The binder covers a surface of a predicted ester cyclase from Halobacteria where a leucine-rich helix lies near a loop bearing more leucines. Arginines and a histidine add polar groups to this greasy patch.

Target sequence: MIIPENERLVRDFVADVLNDKRYDAITEYCHEDVVMHRPGDVDEVGLDAYIEHYRHLHRAFPDFHATIEDALADGDRVGLRLALTGTHEGELLGRAPTGTSVSFSAQIIYRLSDGRIAEEWHESDRLGLLRQLSAL

Starting nanobody (VHH): QVQLVESGGGLVQPGGSLRLSCVDSRSINRDDLMNWYRQAPGKERELVAALLPILGAEYADSVKGRFTISRDNAKNTVYLQMRDLKPEDTAVYYCNLIDIFTDEATPWGQGTQVTVSS

The predicted pose of the binder on its target:
Amino acid sequence: MIIPENERLVRDFVADVLNDKRYDAITEYCHEDVVMHRPGDVDEVGLDAYIEHYRHLHRAFPDFHATIEDALADGDRVGLRLALTGTHEGELLGRAPTGTSVSFSAQIIYRLSDGRIAEEWHESDRLGLLRQLSAL
Amino acid sequence: QVQLVESGGGLVQPGGSLRLSCVDSRSINRDDLMNWYRQAPGKERELVAALLPILGAEYADSVKGRFTISRDNAKNTVYLQMRDLKPEDTAVYYCNLIDIFTDEATPWGQGTQVTVSS
């Protein structure tokens, strides 16, 4: 089976960065001015912001794992449907670690340019995550 | 510089009431997670109340039934209404807002002192 090159690159990015926590690899997968789009017109720009996003996530969930449930590629875009899991072992959303195992979903569209990630549009079930962390 | 300002603390007798205010200079129509914390001398800062987007308010067991968190969007203000105050509620009280998508929190303010004297 032939997997589109952009899809293979994004699958490798998920494995190396999200799952294996190789933050140094981000400079190999992403453009220097990569843009991470967030709900509410909040954009983060550049490699340092992108790296800190994942470091923060992995401090909260040291065993974080992303499973690709669907992948679609069309032109310079790759869309992923992800299942995300982890154990709450670091401060997140103002909550001290609860030790709770969490499960939530995300969908991400990546745009690639010259074999590197240039942009992503990220949606995840942050409210569902917050509900699982409600342990006052 | 974006920073929340806490106010409304003071000296009160046991059983008394105070309303703390936390003023947000930014637009209040974001779906932020709103938190109140307290820090007693020699203790770590602890979360005592939170207002979750859509899901409502949560309270620490030690204050449940006595404290109420609320928001006035028109005034960019978060409130902590404290009733039936006890000496163990003596602390500096702090608020912050957290963006639930990025986990970015507002910087800590100076806080507001609440003292419940016997």

Nothing here has been tested at the bench: structures and binding outcomes alike are computed. Numbering runs sequentially along each chain, without an antibody scheme.

At the start, the binder's CDR2 lies against the target's helix at Leu127, Leu130 and Arg131, while CDR3 reaches target Pro39, His56, Leu93 and Arg126. Every replacement is made in the binder, and each variant is compared with the parent, the best design so far.

## Variant 1

What do L33Y and I54P do?

Predicted affinity falls. Binder Leu33 rests against target Leu93 and Leu130, whereas tyrosine leaves both and hydrogen-bonds to target Arg95. Binder Leu52 also loses Leu130, though Pro54 keeps the contact with target Leu127. The new polar bond probably cannot repay the lost hydrophobic packing.

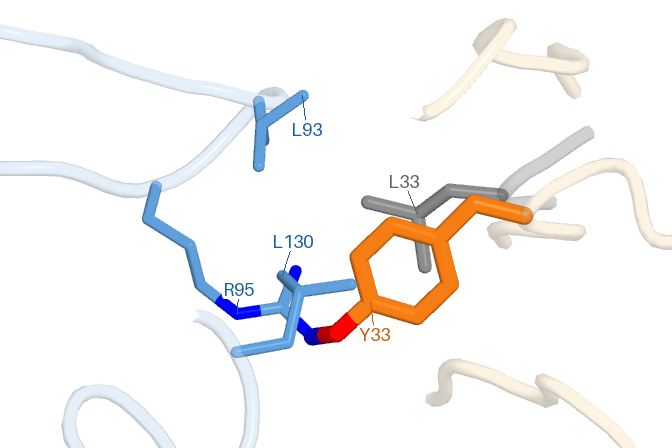
L33Y near target Leu93, Arg95 and Leu130, with the old side chain gray, the new one orange and target residues blue. Only one of the repeated predictions is pictured each time, with dashes for its possible hydrogen bonds; the description keeps to bonds found in a majority of the models.

## Variant 2

How do A50G, L52E, T102N and D103L fare together?

Computed binding goes down sharply, and no reliable pose emerges. The old contacts suggest reasons: L52E puts a charge where leucine meets target Leu130, and D103L removes the group that hydrogen-bonds to target His56.

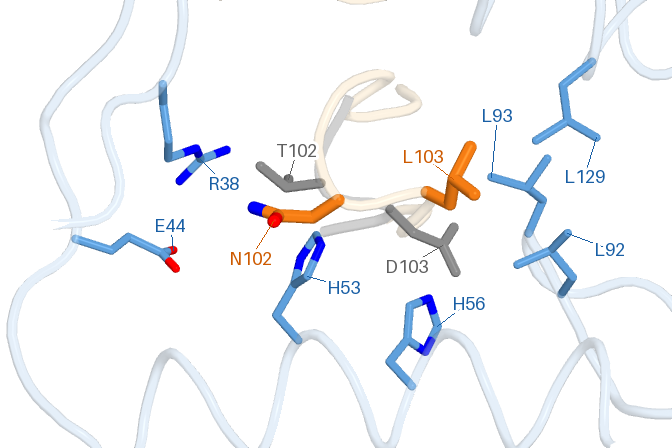
D103L and T102N near target Arg38, His56, Leu92 and Leu93.

## Variant 3

What follows from L33R with D103N?

Predicted affinity falls steeply. The binder cannot be placed with confidence, so its new contacts are unknown. Arginine would bring a charge against target Leu93 and Leu130, while asparagine keeps aspartate's shape but lacks its charge beside target His56.

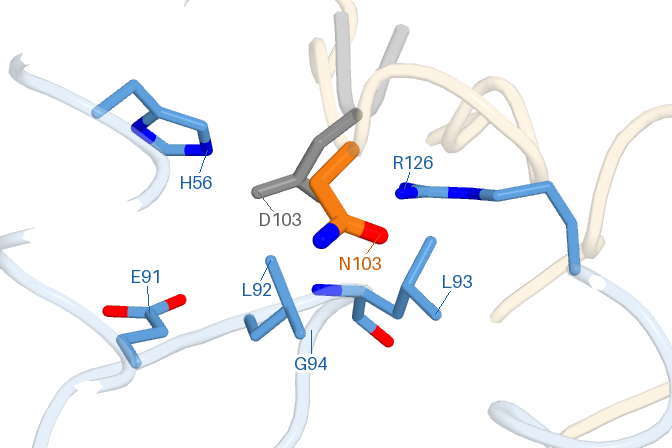
D103N, laid onto the parent's pose, near target His56, Leu92 and Leu93.

## Variant 4

Do L52I and F101N shift the prediction?

Computed binding holds about level, and the parent stays. Binder Ile52 only grazes target Leu130, which binder Ile100 now reaches. Binder Asn101 gives up the ring's packing against target Arg126, keeps target Pro39 and makes a backbone hydrogen bond to target Arg38. Gains and losses may cancel.

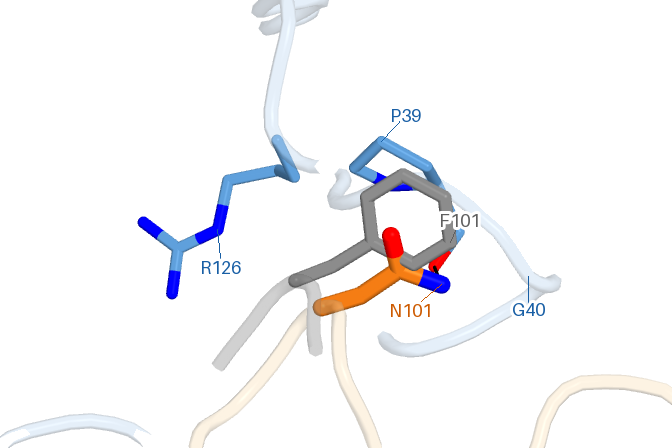
F101N near target Pro39, Gly40 and Arg126.

## Variant 5

What happens with F101E and D103N?

Predicted affinity falls. Binder Glu101 still lies against target Pro39 and Arg126, but forms no salt bridge. Binder Asn103 keeps the hydrogen bond to the backbone of target Leu93 yet loses target His56, a plausible source of the decline.

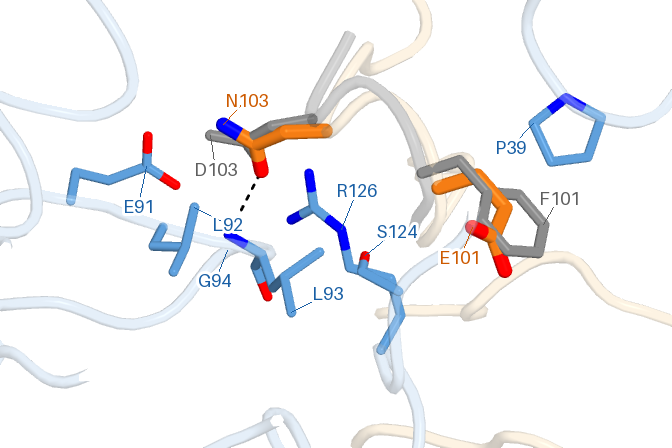
D103N and F101E near target Pro39, Leu92, Leu93 and Arg126.

## Variant 6

Where do N35W and I100D lead?

Computed binding goes far down, with no dependable pose. Binder Ile100 packs against target Arg126, and although aspartate might seem a natural partner for arginine, the nearby target leucines could disfavor its charge. Tryptophan may also crowd the spot where binder Asn35 just brushes target Arg95.

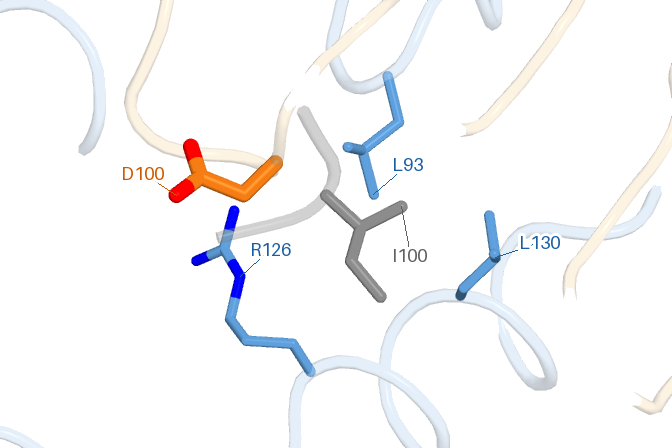
I100D, laid onto the parent's pose, near target Leu93, Arg126 and Leu130.

## Variant 7

What is the effect of E58Q with E104R?

Predicted affinity rises, and this variant becomes the parent. Binder Gln58 trades a salt bridge with target Arg95 for a hydrogen bond and keeps target Ser134 and Leu136. Target Leu130 gains binder Leu55 and Ile100 while losing Leu33. Binder position 104 has no steady contact before or after, although arginine may suit the acidic target Glu44 nearby. Neither replacement can be credited alone.

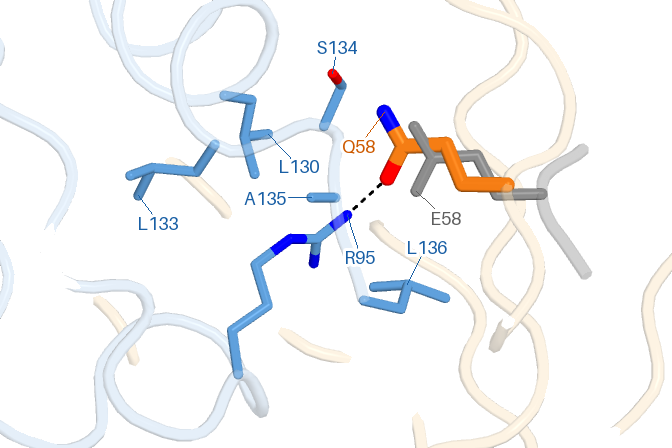
E58Q near target Arg95, Ser134 and Leu136.

## Variant 8

How does the design respond to I54V, I98V, F101L and D103L?

Predicted affinity falls a long way, and the pose becomes uncertain. Smaller side chains could loosen packing against target Leu127, Leu93 and Pro39, and the side chain of binder Leu103 cannot hydrogen-bond to target His56.

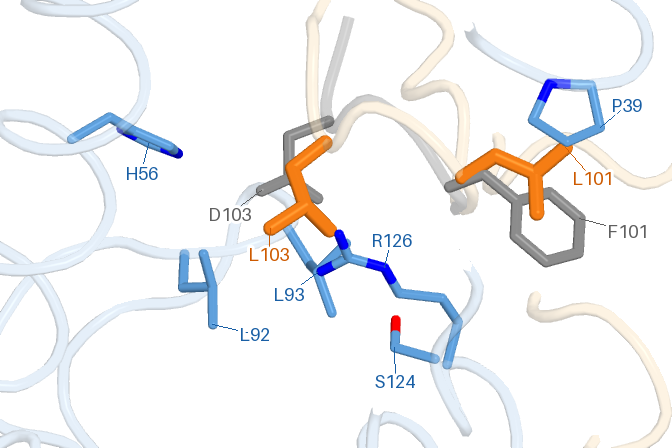
D103L and F101L near target Pro39, His56, Leu93 and Arg126.

## Variant 9

What about Y59I and D103K?

Computed binding goes down heavily, leaving no trustworthy structure. Binder Tyr59 only skims target Leu136, so the likelier cause is D103K, which lengthens the side chain and reverses its charge near target His56 and Arg126.

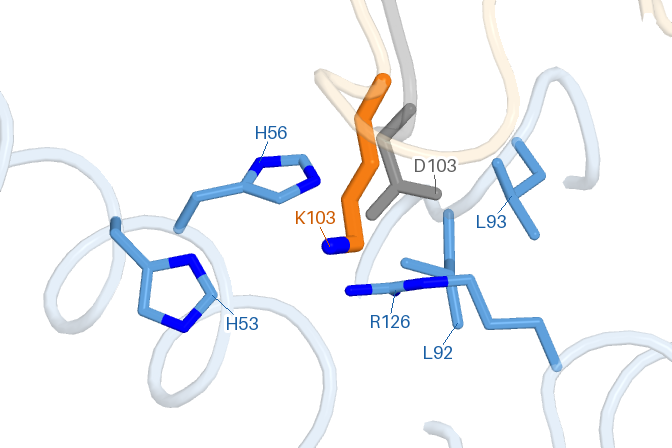
D103K near target His53, His56, Leu93 and Arg126.

## Variant 10

What comes of pairing L52I with D99N?

Computed binding goes up, and both replacements are carried forward. Binder Ile52 meets target Leu130 as leucine does, and Asn99 makes only glancing contact. Binder Thr102 gains target Val42, while binder Ile100 loses Leu130. These modest shifts do not clearly explain the gain.

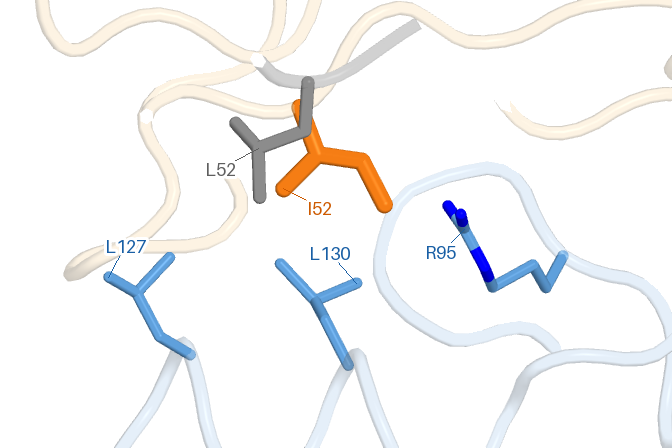
L52I near target Arg95, Leu127 and Leu130.

## Variant 11

How do L55Y and T102A compare with the parent?

Predicted affinity falls. Binder Tyr55 retains target Leu127 and Arg131, so its bulk adds no partner, and the short binder Ala102 no longer reaches target Arg38. Binder Ile54 also loses Leu127, and binder Arg104 loses a contact it now makes with target Glu44. The thinner packing may account for the result.

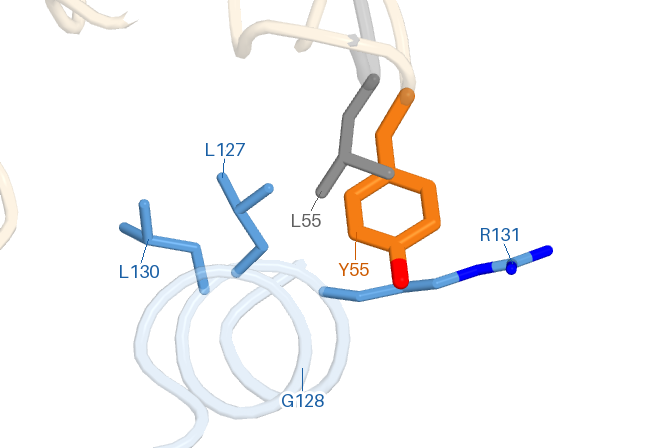
L55Y near target Leu127, Leu130 and Arg131.

## Variant 12

What do N29S, D31L, I54R and Y59H do together?

Predicted affinity rises, making this the new parent. Binder Leu31 settles against target Pro39, where aspartate has no steady contact, and binder Ile100 regains target Leu130. The binder's Ser29, Arg54 and His59 touch little or nothing, and positions 54 and 55 stop packing against target Leu127. Covering the nonpolar proline ring is a plausible benefit, though it is not isolated.

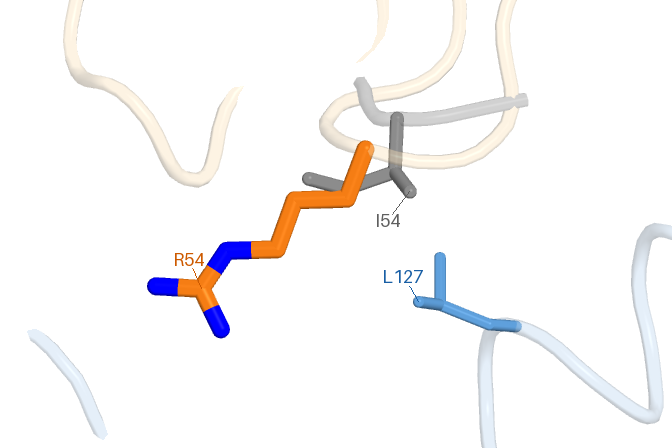
I54R beside target Leu127.

## Variant 13

What results from I52L and R104L?

Computed binding goes down. In this parent, binder Arg104 forms a salt bridge with target Glu44, which leucine cannot make. Binder position 52 meets target Leu130 either way, so the lost charge pair seems the likelier cause. Binder Leu31 also leaves target Pro39, and binder Gln58 loses a hydrogen bond that the parent makes to the Leu130 backbone.

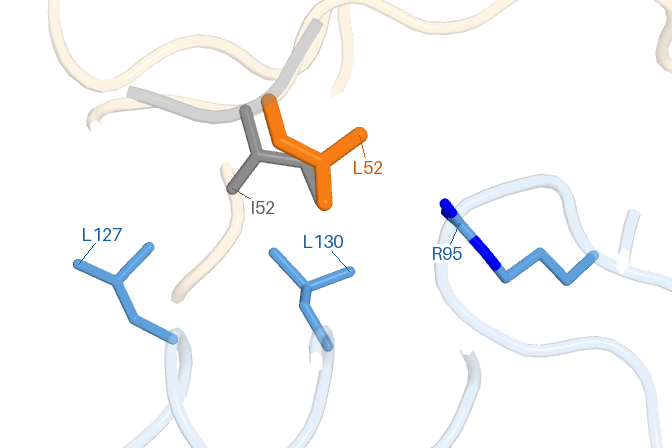
I52L near target Arg95, Leu127 and Leu130.

## Variant 14

How does L33R fare with D103T?

Predicted affinity falls sharply, and the binder finds no convincing placement. Arginine would replace a nonpolar contact with target Leu93, and branched, neutral threonine may be unable to link target His56 and the Leu93 backbone as aspartate does.

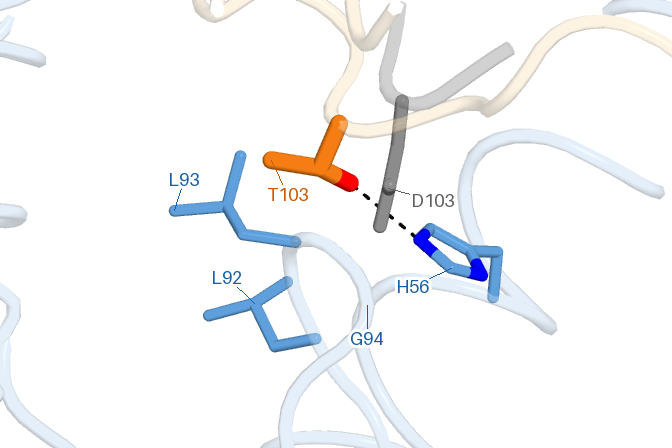
D103T near target His56, Leu92, Leu93 and Gly94.

## Variant 15

What happens when L55I, I98Y, F101Y and D103N are combined?

Computed binding goes down greatly, despite new hydrogen bonds from binder Tyr98 to the backbone of target Gly94 and from the binder's Tyr101 backbone to target Arg38. Binder Asn103 keeps target His56 this time but loses its bond to the target's Leu93 backbone. Hydrogen bonds to target Arg126 and the Leu130 backbone also vanish. The original bonds may matter more, but the contacts do not explain the size of the drop.

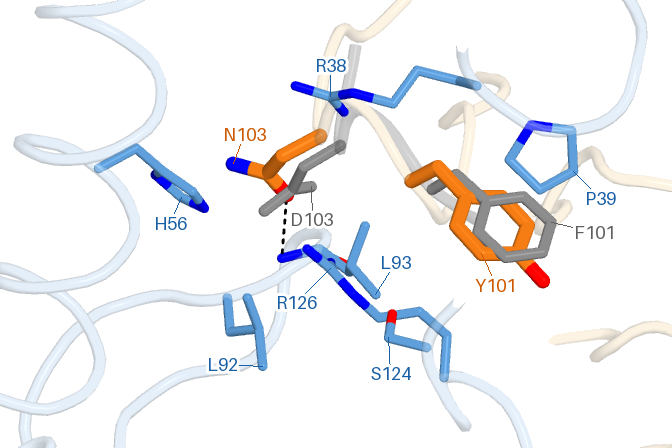
D103N and F101Y near target Arg38, Pro39, His56, Leu93 and Arg126.

## Variant 16

Where do I98L and D103W take the design?

Predicted affinity falls. Binder Leu98 keeps target Leu93, while binder Trp103 spreads across target His53, His56, Leu57, Leu92, Leu93 and Arg126 without aspartate's hydrogen bonds. Binder Gln58 also loses its bond to target Leu130. Broader packing apparently does not make up for these polar contacts.

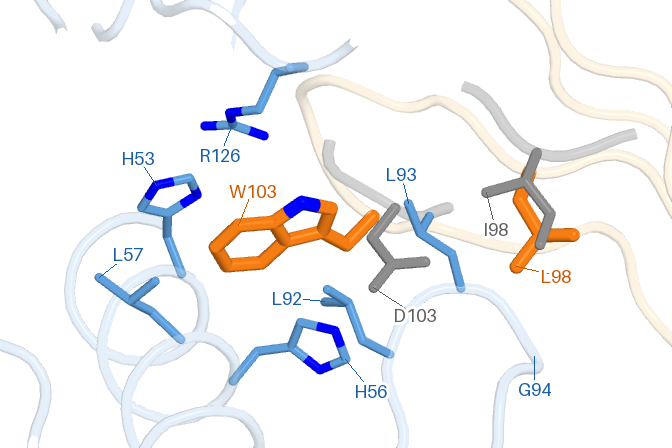
D103W and I98L near target His53, His56, Leu57 and Leu93.

## Variant 17

What is the effect of I98M with T102L?

Computed binding goes down steeply. Binder Met98 adds target Gly94, and binder Leu102 exchanges target Arg38 for Glu44, setting a greasy group against an acid. Binder Leu33 loses target Leu93, and the hydrogen bonds to target Leu130 and Arg126 disappear, suggesting a wider disturbance of the fit.

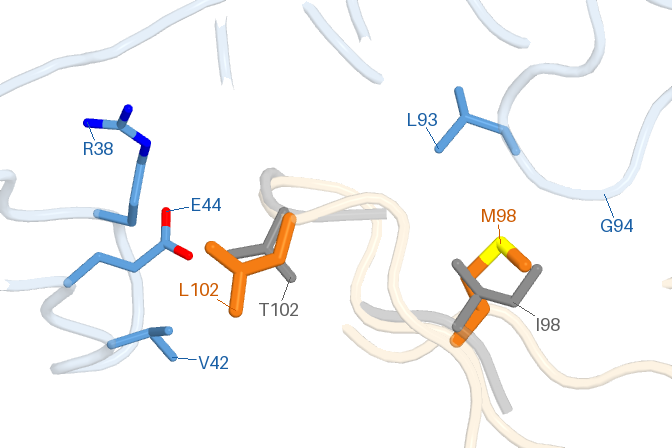
T102L and I98M near target Arg38, Val42, Glu44, Leu93 and Gly94.

## Variant 18

How do L31N, Q58D, H59Y and F101N turn out?

Predicted affinity falls. Binder Asp58 forms a salt bridge with target Arg95, but this shorter side chain misses target Ser134 and the Leu130 backbone. Both new asparagines scarcely reach target Pro39, and binder Ile52 and Leu55 come off Leu130. The lost packing probably outweighs the charge pair.

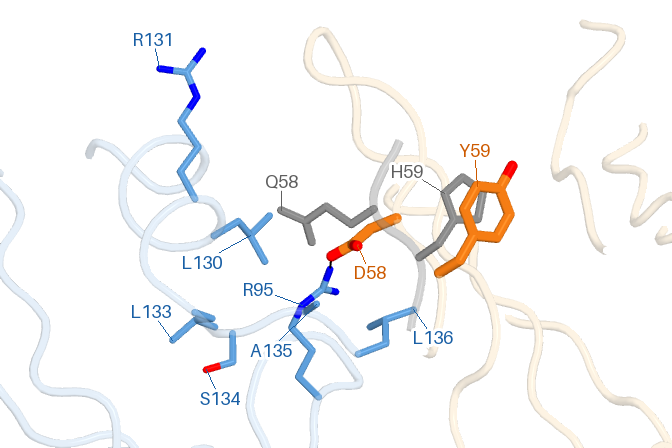
Q58D and H59Y near target Arg95, Leu130, Ser134 and Leu136.

## What the target wants

The best design is variant 12, whose predicted affinity is far above that of the start. It carries N29S, D31L, L52I, I54R, E58Q, Y59H, D99N and E104R.

Final sequence: QVQLVESGGGLVQPGGSLRLSCVDSRSISRLDLMNWYRQAPGKERELVAALIPRLGAQHADSVKGRFTISRDNAKNTVYLQMRDLKPEDTAVYYCNLINIFTDRATPWGQGTQVTVSS

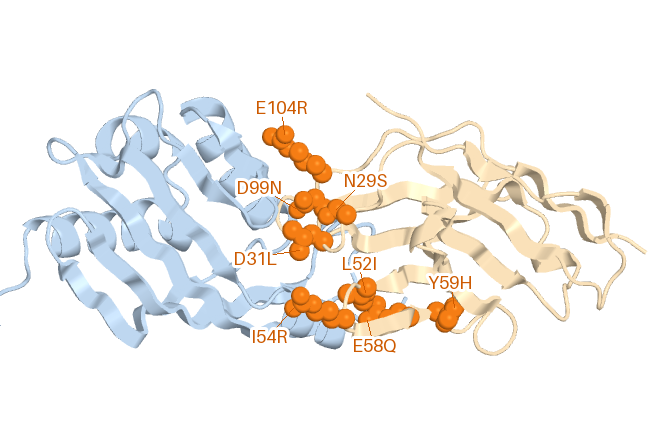
The final complex, with the target pale blue, the binder pale orange and side chains that differ from the start as orange spheres.

The predictions favor aliphatic side chains over the target's leucines: binder Leu33 and Ile98 on target Leu93, binder Ile52, Leu55 and Ile100 on target Leu130, and framework Leu47 and Ala60 on target Leu136. Binder Leu31 and Phe101 give target Pro39 a nonpolar cover.

Around that core, they favor well-placed polar groups. Binder Asp103 links target His56 and the Leu93 backbone, and every variant replacing it fares worse, though none changes it alone. Binder Gln58 bonds to target Arg95 and the Leu130 backbone, compact binder Thr102 fits against target Arg38 and Val42, and binder Arg104 pairs with target Glu44.

Because the replacements come in groups, the cautions are inferences. The predictions argue against charges at binder positions 33, 52 and 100, larger side chains at 33, 35 and 98, and giving up the hydrogen bonds at 103 for extra contact area.